# Mutating a minibinder against HndB

The target was the bacterial NADP-reducing hydrogenase subunit HndB.

Target sequence: MIKSLEELQKIKETQLEAIRLREAGQKAKIVVGMGTCGIAAGAREVMSAILDELGKRRLTNVDVTQTGCIGLCAQEPLVDVILPGKPRVTYGKVDANKARQIVAQHVVNGIVISEWVVNRGEE

Starting binder sequence: SNAIVKAIKKRIKKLQKEYGKDEKILKRLAAKDEYTEEDVVILFNMSPYMEEAFDEVIEMVEAAQ

Co-folded model of the target and the binder:
């Protein structure tokens, strides 16, 4: 538990440095499932939220792509995050609000939101 | 310690006005009485204006201590 101003200031400094290092490094990748089931479930709104969040944060070192159905229609919209040197993580039942937080927590800060992760089954 | 918790609670309420009171991350954080480093990282990364948000909260804590 944080209990001092010094701890809060240290967290600030660590987070600002982590962002600078990520923007200087290799690109992260976000893949949005845009199959027919995903689009019906709101994948276009998810894509729009991701792009808006990246733009607001001025994050240019991120590739955003789309893919068709991968056989997980019940879990759509799907969002994959691939950080350099890290295993691919797939999120399911993503809406616009979750998409923004996936960018904020996982893409920017490397924190996986484990409660939203789904098992891909094939990978 | 109370000043830090109070300042964090104020930021949570500010973000709830922007992201809605039913936002799951903010609802979870609002229910807590103490915060870990991870909780703070999650909270302050929620919006794109993290540095300004830290500075505002730090100033609030400084003024209360």
């Amino acid at each position: 538990m944080i209990k001092s101003l010094e701890e809060l200031q240290k967290i600030k400094e660590t987070q600002l440095e982590a962002i600078r290092l990520r923007e200087a490094g290799q690109k992260a990748k976000i893949v949005v499932g845009m199959g027919t089931c995903g689009i019906a479930a709101g994948a276009r709104e998810v894509m729009s939220a991701i792009l808006d969040e990246l733009g607001k944060r001025r994050l240019t070192n991120v590739d955003v792509t789309q893919t068709g159905c991968i056989g997980l229609c019940a879990q759509e919209p799907l969002v994959d995050v691939i950080l350099p040197g890290k295993p691919r993580v797939t999120y399911g039942k993503v809406d616009a609000n979750k998409a923004r937080q996936i960018v904020a927590q996982h893409v920017v800060n490397g924190i996986v939101i484990s409660e939203w992760v789904v098992n891909r089954g094939e990978e | 310690s109370n000043a830090i918790v109070k300042a964090i609670k104020k930021r949570i309420k500010k973000l709830q006005k922007e992201y809605g009171k039913d936002e799951k991350i903010l609802k979870r954080l609002a229910a807590k009485d103490e915060y870990t480093e991870e909780d703070v990282v999650i909270l302050f990364n929620m919006s794109p204006y993290m540095e300004e948000a830290f500075d505002e909260v730090i100033e609030m804590v400084e003024a209360a201590q």

All structures and binding effects described here were computed by a prediction model, not measured in a lab.

## Step 1: Asn45Tyr/Phe54Trp

The binder's Asn45, in helix 3, touched target Asn109 and made a backbone hydrogen bond to Arg57. Its Phe54, in helix 4, lay against target Leu8, Ile11 and Lys12. Predicted binding weakened relative to the running best, the starting design. Tyr45 gained hydrogen bonds to target Gln15 and Arg22, but Trp54 kept only Lys12. The lost hydrophobic packing may have outweighed the new bonds.

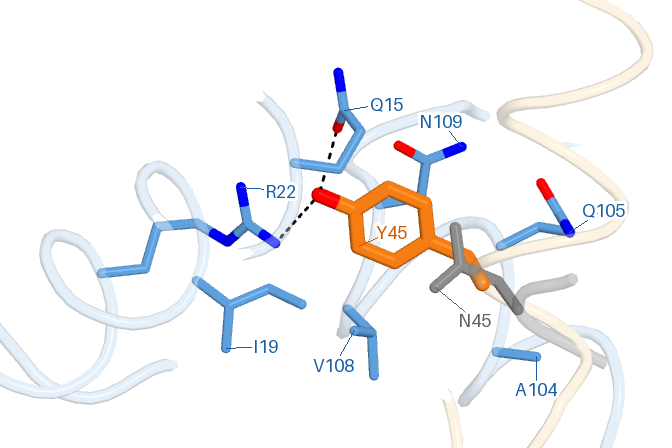
Asn45Tyr near target Gln15, Arg22 and Asn109, with the old side chain gray, the new one orange and target residues blue. Each close-up shows one of several predicted models, with close polar atoms joined by dashes; the text goes by what most predictions agree on, which may be fewer bonds.

## Step 2: Val57Pro/Gln65Phe

Binder Val57, in helix 4, grazed target Leu8, and the terminal Gln65 grazed target Leu5. According to the prediction, this variant bound far worse than the running best. It could not be placed reliably. Proline plausibly disrupted the helix, though neither mutation was tested alone.

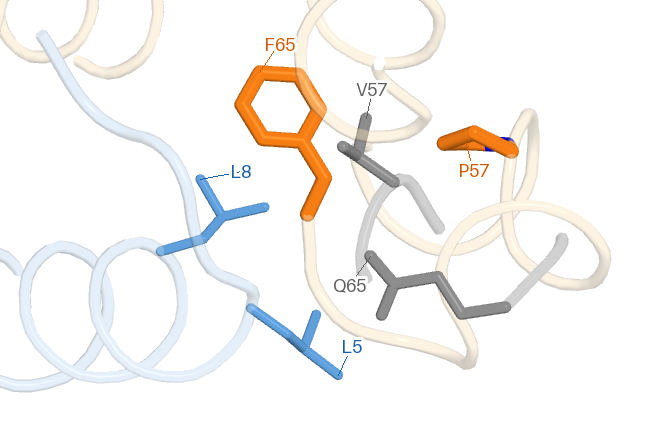
Val57Pro/Gln65Phe laid onto the earlier pose, beside target Leu5 and Leu8.

## Step 3: Ser1Tyr/Asp55Tyr

Binder Ser1 only brushed target Lys3, while Asp55 in helix 4 formed a salt bridge with target Lys12. Interaction was predicted to be strongly disfavoured compared with the running best. No dependable pose emerged, and removing the charge pair seems the likelier cause.

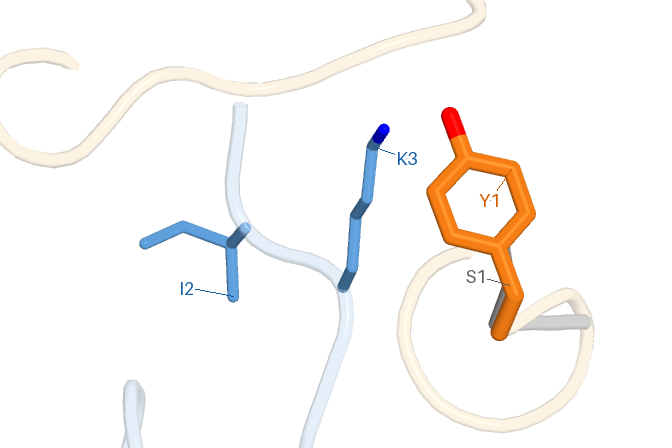
Ser1Tyr beside target Ile2 and Lys3.

## Step 4: Ile25Tyr/Tyr35Phe

The binder's Ile25, in helix 2, rested on target Gln101, and its loop residue Tyr35 shared a backbone-to-backbone hydrogen bond with target Ile2. Computed affinity was similar to that of the running best. Tyr25 moved to target Ile113, and Phe35 kept the backbone bond, which needs no side-chain hydroxyl.

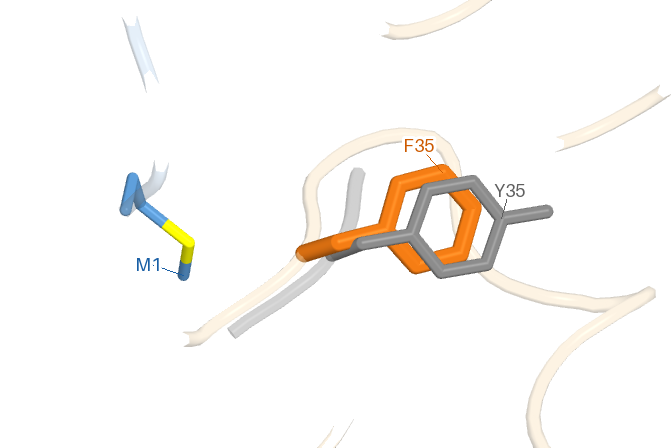
Tyr35Phe next to target Met1.

## Step 5: Ile25Thr/Glu38Met

Binder Ile25, the contact for target Gln101, was changed along with Glu38 in helix 3, which scarcely reached target Ile111. Modelled binding held steady versus the running best. Thr25 had no lasting contact, while Met38 settled against target Ile111. Either the changes offset each other or neither mattered much.

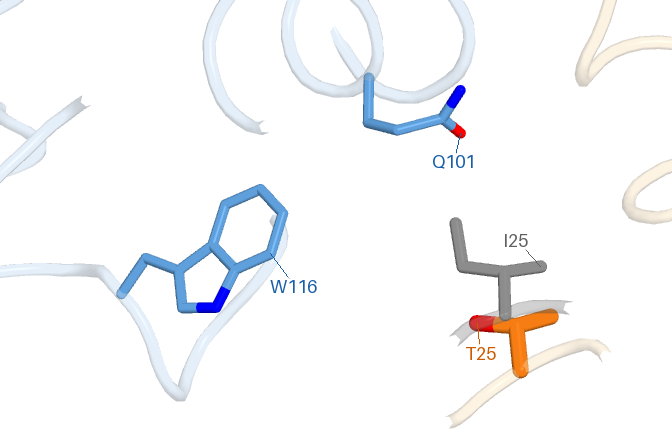
Ile25Thr with target Gln101 and Trp116.

## Step 6: Tyr35Val/Glu37Val

Binder Tyr35 held target Ile2 through its backbone, and Glu37 in helix 3 leaned on target Ile11. Predicted binding was unchanged relative to the running best. Val35 preserved the bond, suggesting the ring was dispensable. Val37 touched target Ile2 and Ile11, while binder Thr36 lost target Met1.

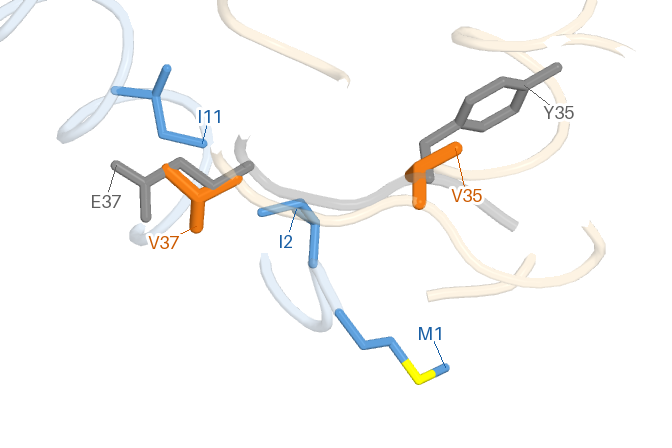
Tyr35Val/Glu37Val near target Met1, Ile2 and Ile11.

## Step 7: Ile25Leu/Thr36Ser

Binder Ile25 contacted target Gln101, and the loop residue Thr36 contacted target Met1. By the prediction, the variant bound about as well as the running best. Both new side chains made only glancing contacts, and binder Val41 picked up target Asn109. Neither original contact appeared essential.

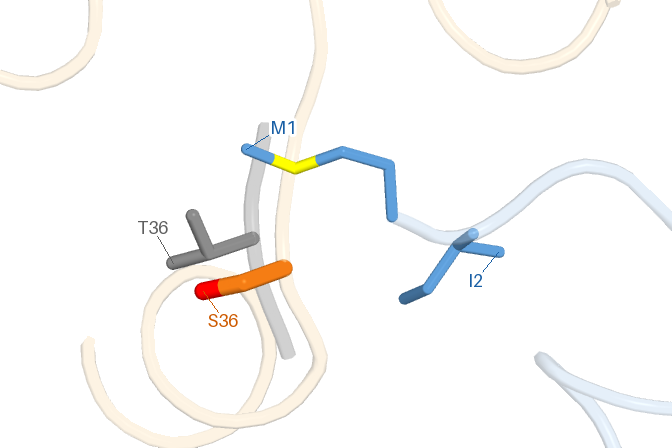
Thr36Ser beside target Met1 and Ile2.

## Step 8: Val40Phe/Met50Tyr

The binder's Val40, in helix 3, sat against target Ile11, and its Met50, in helix 4, spanned target Gln15, Leu16 and Ile19. With these mutations, the modelled interaction was less favourable than for the running best. Phe40 added target Ile2 and Leu8, but Tyr50 lost Gln15, and binder Phe54 lost target Ile11. The larger rings may have crowded the existing packing.

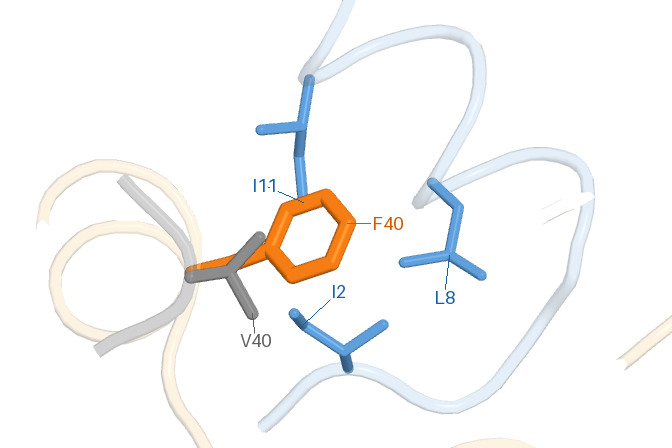
Val40Phe among target Ile2, Leu8 and Ile11.

## Step 9: Met50Ile/Phe54Asp

Binder Met50 and Phe54 together covered one face of the target helix from Leu8 to Ile19. Expected affinity was lower than for the running best. Ile50 retained only target Ile19, and Asp54 only Lys12. A carboxylate probably suited the hydrophobic Leu8 and Ile11 poorly. The variant fell short even though binder Tyr19 gained hydrogen bonds to target Glu53 and Arg57.

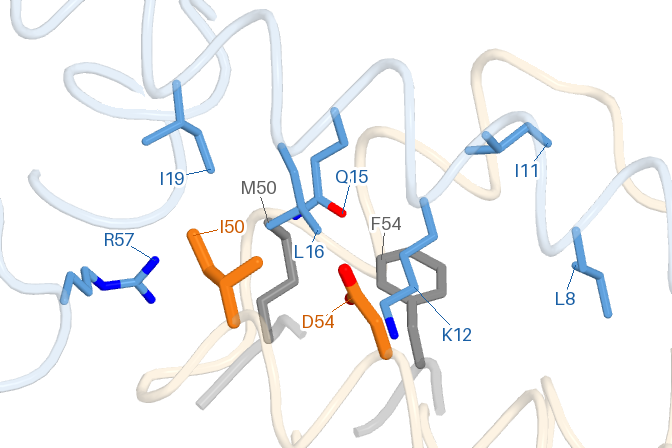
Met50Ile/Phe54Asp with target Leu8, Ile11, Lys12 and Ile19.

## Step 10: Ile4Leu/Glu62Lys

Binder Ile4, in helix 1, lay along target Ile2, Lys3 and Ser4, while Glu62 in helix 4 touched target Leu5. Computed binding stayed level with the running best. Leu4 also reached target Leu8, and Lys62 kept Leu5, so that contact apparently did not depend on the sign of the charge.

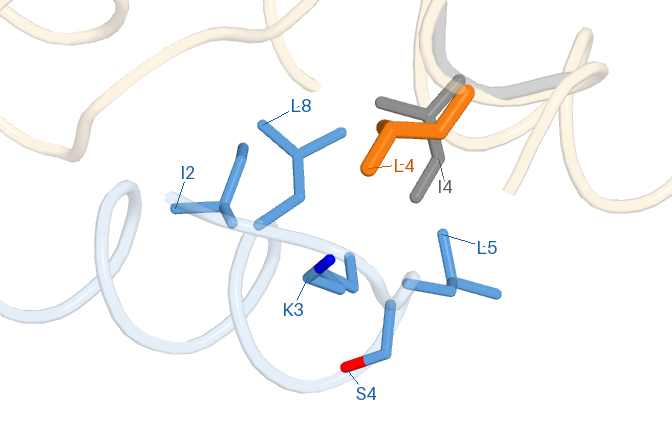
Ile4Leu near target Ile2, Lys3, Ser4 and Leu8.

## Step 11: Ile8Leu/Met46Leu

Binder Ile8, in helix 1, had no consistent target contact. Met46, in helix 3, rested on target Gln101 and made backbone hydrogen bonds to it and Arg57. Binding was predicted to weaken relative to the running best.

The binder's new Leu8 also found no steady partner. Leu46 kept target Arg57 but traded Gln101 for Gln105, and binder Ile42 lost its backbone bond to Gln105. Branched leucine may have fitted less well than flexible methionine, although position 8 could have contributed indirectly.

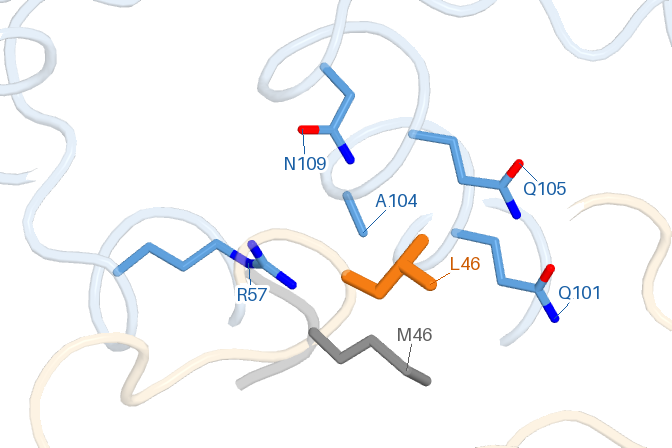
Met46Leu among target Arg57, Gln101 and Gln105.

## Step 12: Ile4Leu/Met50Ile

Binder Ile4 touched target Ile2 through Ser4, and Met50 touched target Gln15, Leu16 and Ile19. According to the prediction, this variant bound better than the running best, and both mutations were carried forward.

Leu4 again added target Leu8, while Ile50 merely skimmed target Leu16, Ile19 and Arg57. Ile4Leu had made little difference alongside Glu62Lys, which hints at Met50Ile or the combination, but the contacts do not explain the gain.

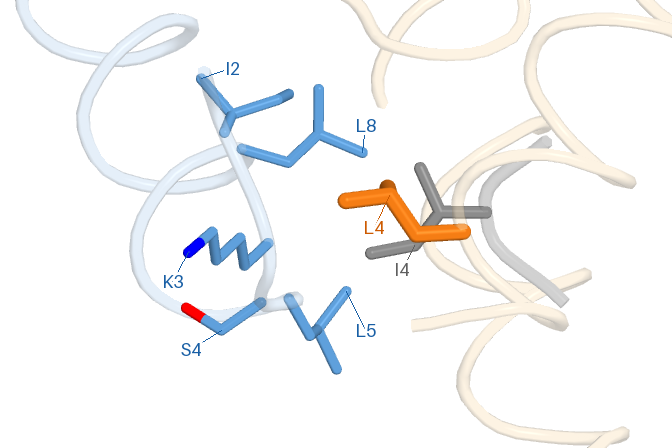
Ile4Leu with target Ile2, Ser4, Leu5 and Leu8.

## Step 13: Val40Thr/Phe54Arg

In the new running best, Val40 contacted target Ile2 and Ile11, and Phe54 contacted target Leu8, Ile11 and Lys12. The prediction strongly disfavoured the variant's interaction. No trustworthy pose was found. Both mutations brought polar groups to a hydrophobic patch, and arginine may also have been repelled by target Lys12.

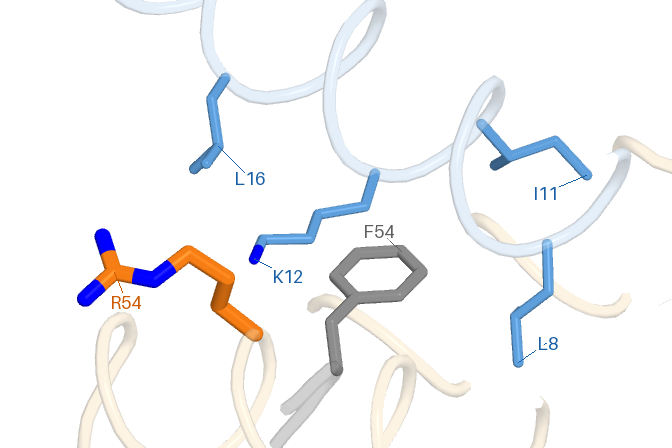
Phe54Arg laid onto the earlier pose, near target Leu8, Ile11 and Lys12.

## Step 14: Ile42Asn/Ile50Met

Binder Ile42, in helix 3, lay against target Gln105 and Ile111, with a backbone bond to Gln105. Ile50 lightly touched target Leu16, Ile19 and Arg57. Predicted affinity was far lower than for the running best, and the binder's placement became uncertain. Since Met50 had been compatible with the starting pose, the polar Asn42 is the stronger suspect.

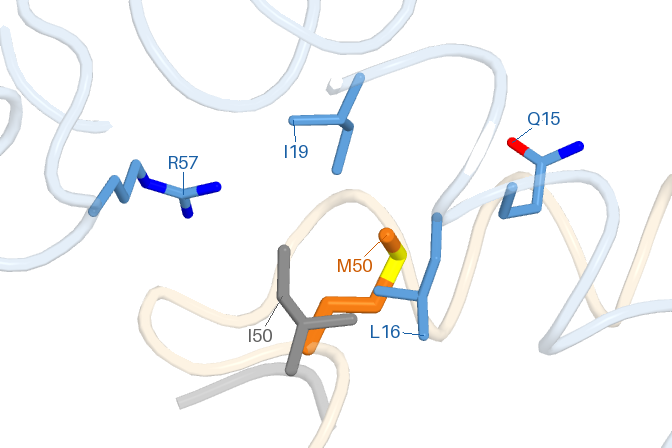
Ile50Met beside target Gln15, Leu16, Ile19 and Arg57.

## Step 15: Val40Arg/Glu51Gln

Binder Val40 nestled against target Ile2 and Ile11, and Glu51 in helix 4 touched target Leu16. Modelled binding deteriorated sharply versus the running best. There was no reliable complex to inspect, but a long, charged arginine among isoleucines seems more disruptive than the modest change to glutamine.

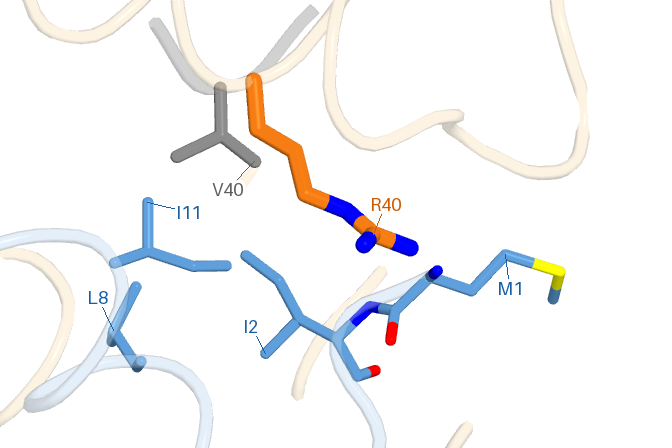
Val40Arg near target Met1, Ile2, Leu8 and Ile11.

## Step 16: Pro48Asp/Asp55Glu

Binder Pro48, in the loop before helix 4, rested on target Lys56, and Asp55 paired with target Lys12. Predicted binding weakened greatly relative to the running best, leaving no convincing pose. Losing proline may have loosened the loop, or the longer glutamate may have misplaced the salt bridge despite keeping its charge.

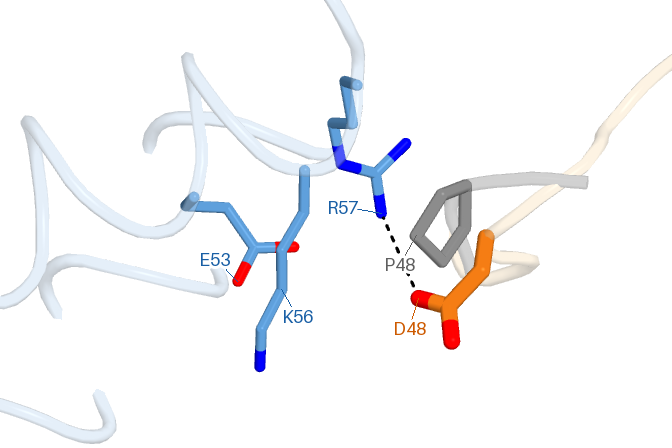
Pro48Asp with target Glu53, Lys56 and Arg57.

## Step 17: Val40Glu/Ser47Asp

Binder Val40 faced target Ile2 and Ile11, while the loop residue Ser47 made a backbone hydrogen bond to target Arg57. The variant was predicted to bind far worse than the running best and could not be positioned with confidence. Burying a charge at position 40 was probably costly, consistent with the threonine and arginine variants, though Asp47 may share the blame.

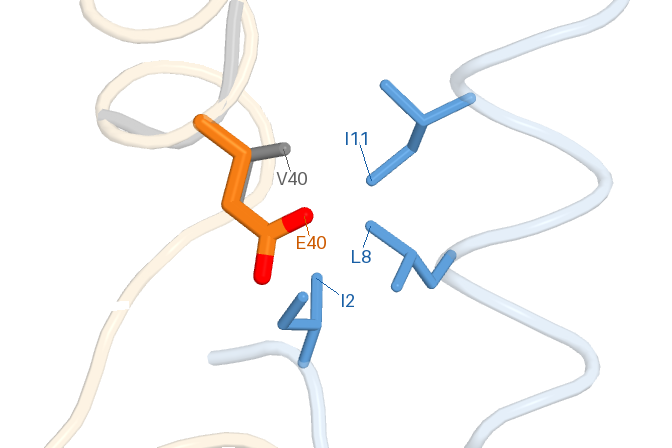
Val40Glu laid onto the earlier pose, among target Ile2, Leu8 and Ile11.

## Step 18: Glu23Asn/Ile25Leu

Binder Glu23, in the loop before helix 2, had no stable target contact, and Ile25 now only brushed target Gln101. With these mutations, the computed interaction was strongly favoured over the running best, and both were kept.

Asn23 hydrogen-bonded to target Gln101 and Gln105, and Leu25 lay against Gln105. Binder Tyr19 gained hydrogen bonds to target Glu53, Arg57 and Asn97, while binder Leu4 and Ile42 gave up some contacts. An amide can both donate and accept hydrogen bonds, which plausibly suited the glutamines. Ile25Leu had changed little alongside Thr36Ser, pointing toward Asn23 without isolating it.

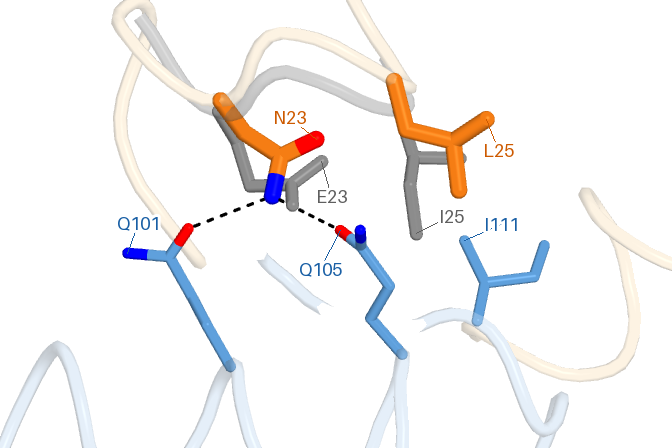
Glu23Asn/Ile25Leu near target Gln101, Gln105 and Ile111, with the old binder laid onto the new pose.

## The resulting design: Ile4Leu/Glu23Asn/Ile25Leu/Met50Ile

The overall best combined steps 12 and 18. It was predicted to bind far better than the start, with a confidently modelled interface.

Final binder sequence: SNALVKAIKKRIKKLQKEYGKDNKLLKRLAAKDEYTEEDVVILFNMSPYIEEAFDEVIEMVEAAQ

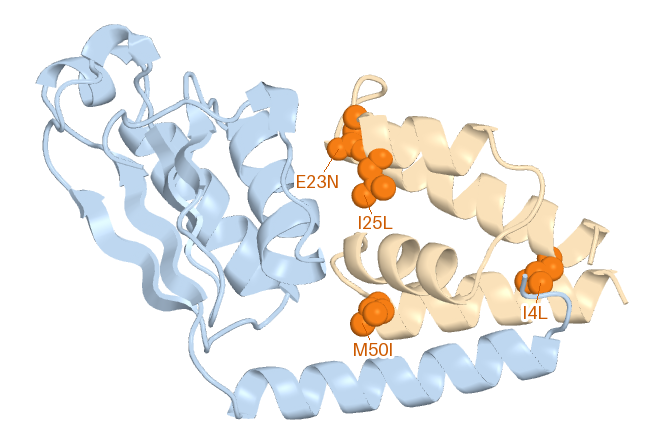
The whole final complex, with the target pale blue, the binder pale orange and the side chains changed from the start as orange spheres.

## What HndB wants from a binder

The predictions favoured hydrophobic cover for target Ile2, Leu5, Leu8 and Ile11, supplied by a compact Val40, an aromatic Phe54 and the untested Ile58 and Val61. Beside that patch, binder Asp55 paired with target Lys12, and Ile50 met target Ile19.

Around target Arg57 and Gln101 to Ile111, they favoured neutral hydrogen-bonding groups at binder Tyr19, Asn23 and Asn45, supported by nonpolar Leu25, Ile42 and Met46. Binder position 35 bonded through its backbone and tolerated substitution, as did 25, 36 to 38 and 62.

Because mutations came in pairs, individual blame remains an inference. Still, the predictions argued against polar, charged or bulky residues at binder position 40, a polar residue at 42, proline within helix 4, and replacing Pro48, Phe54 or Asp55.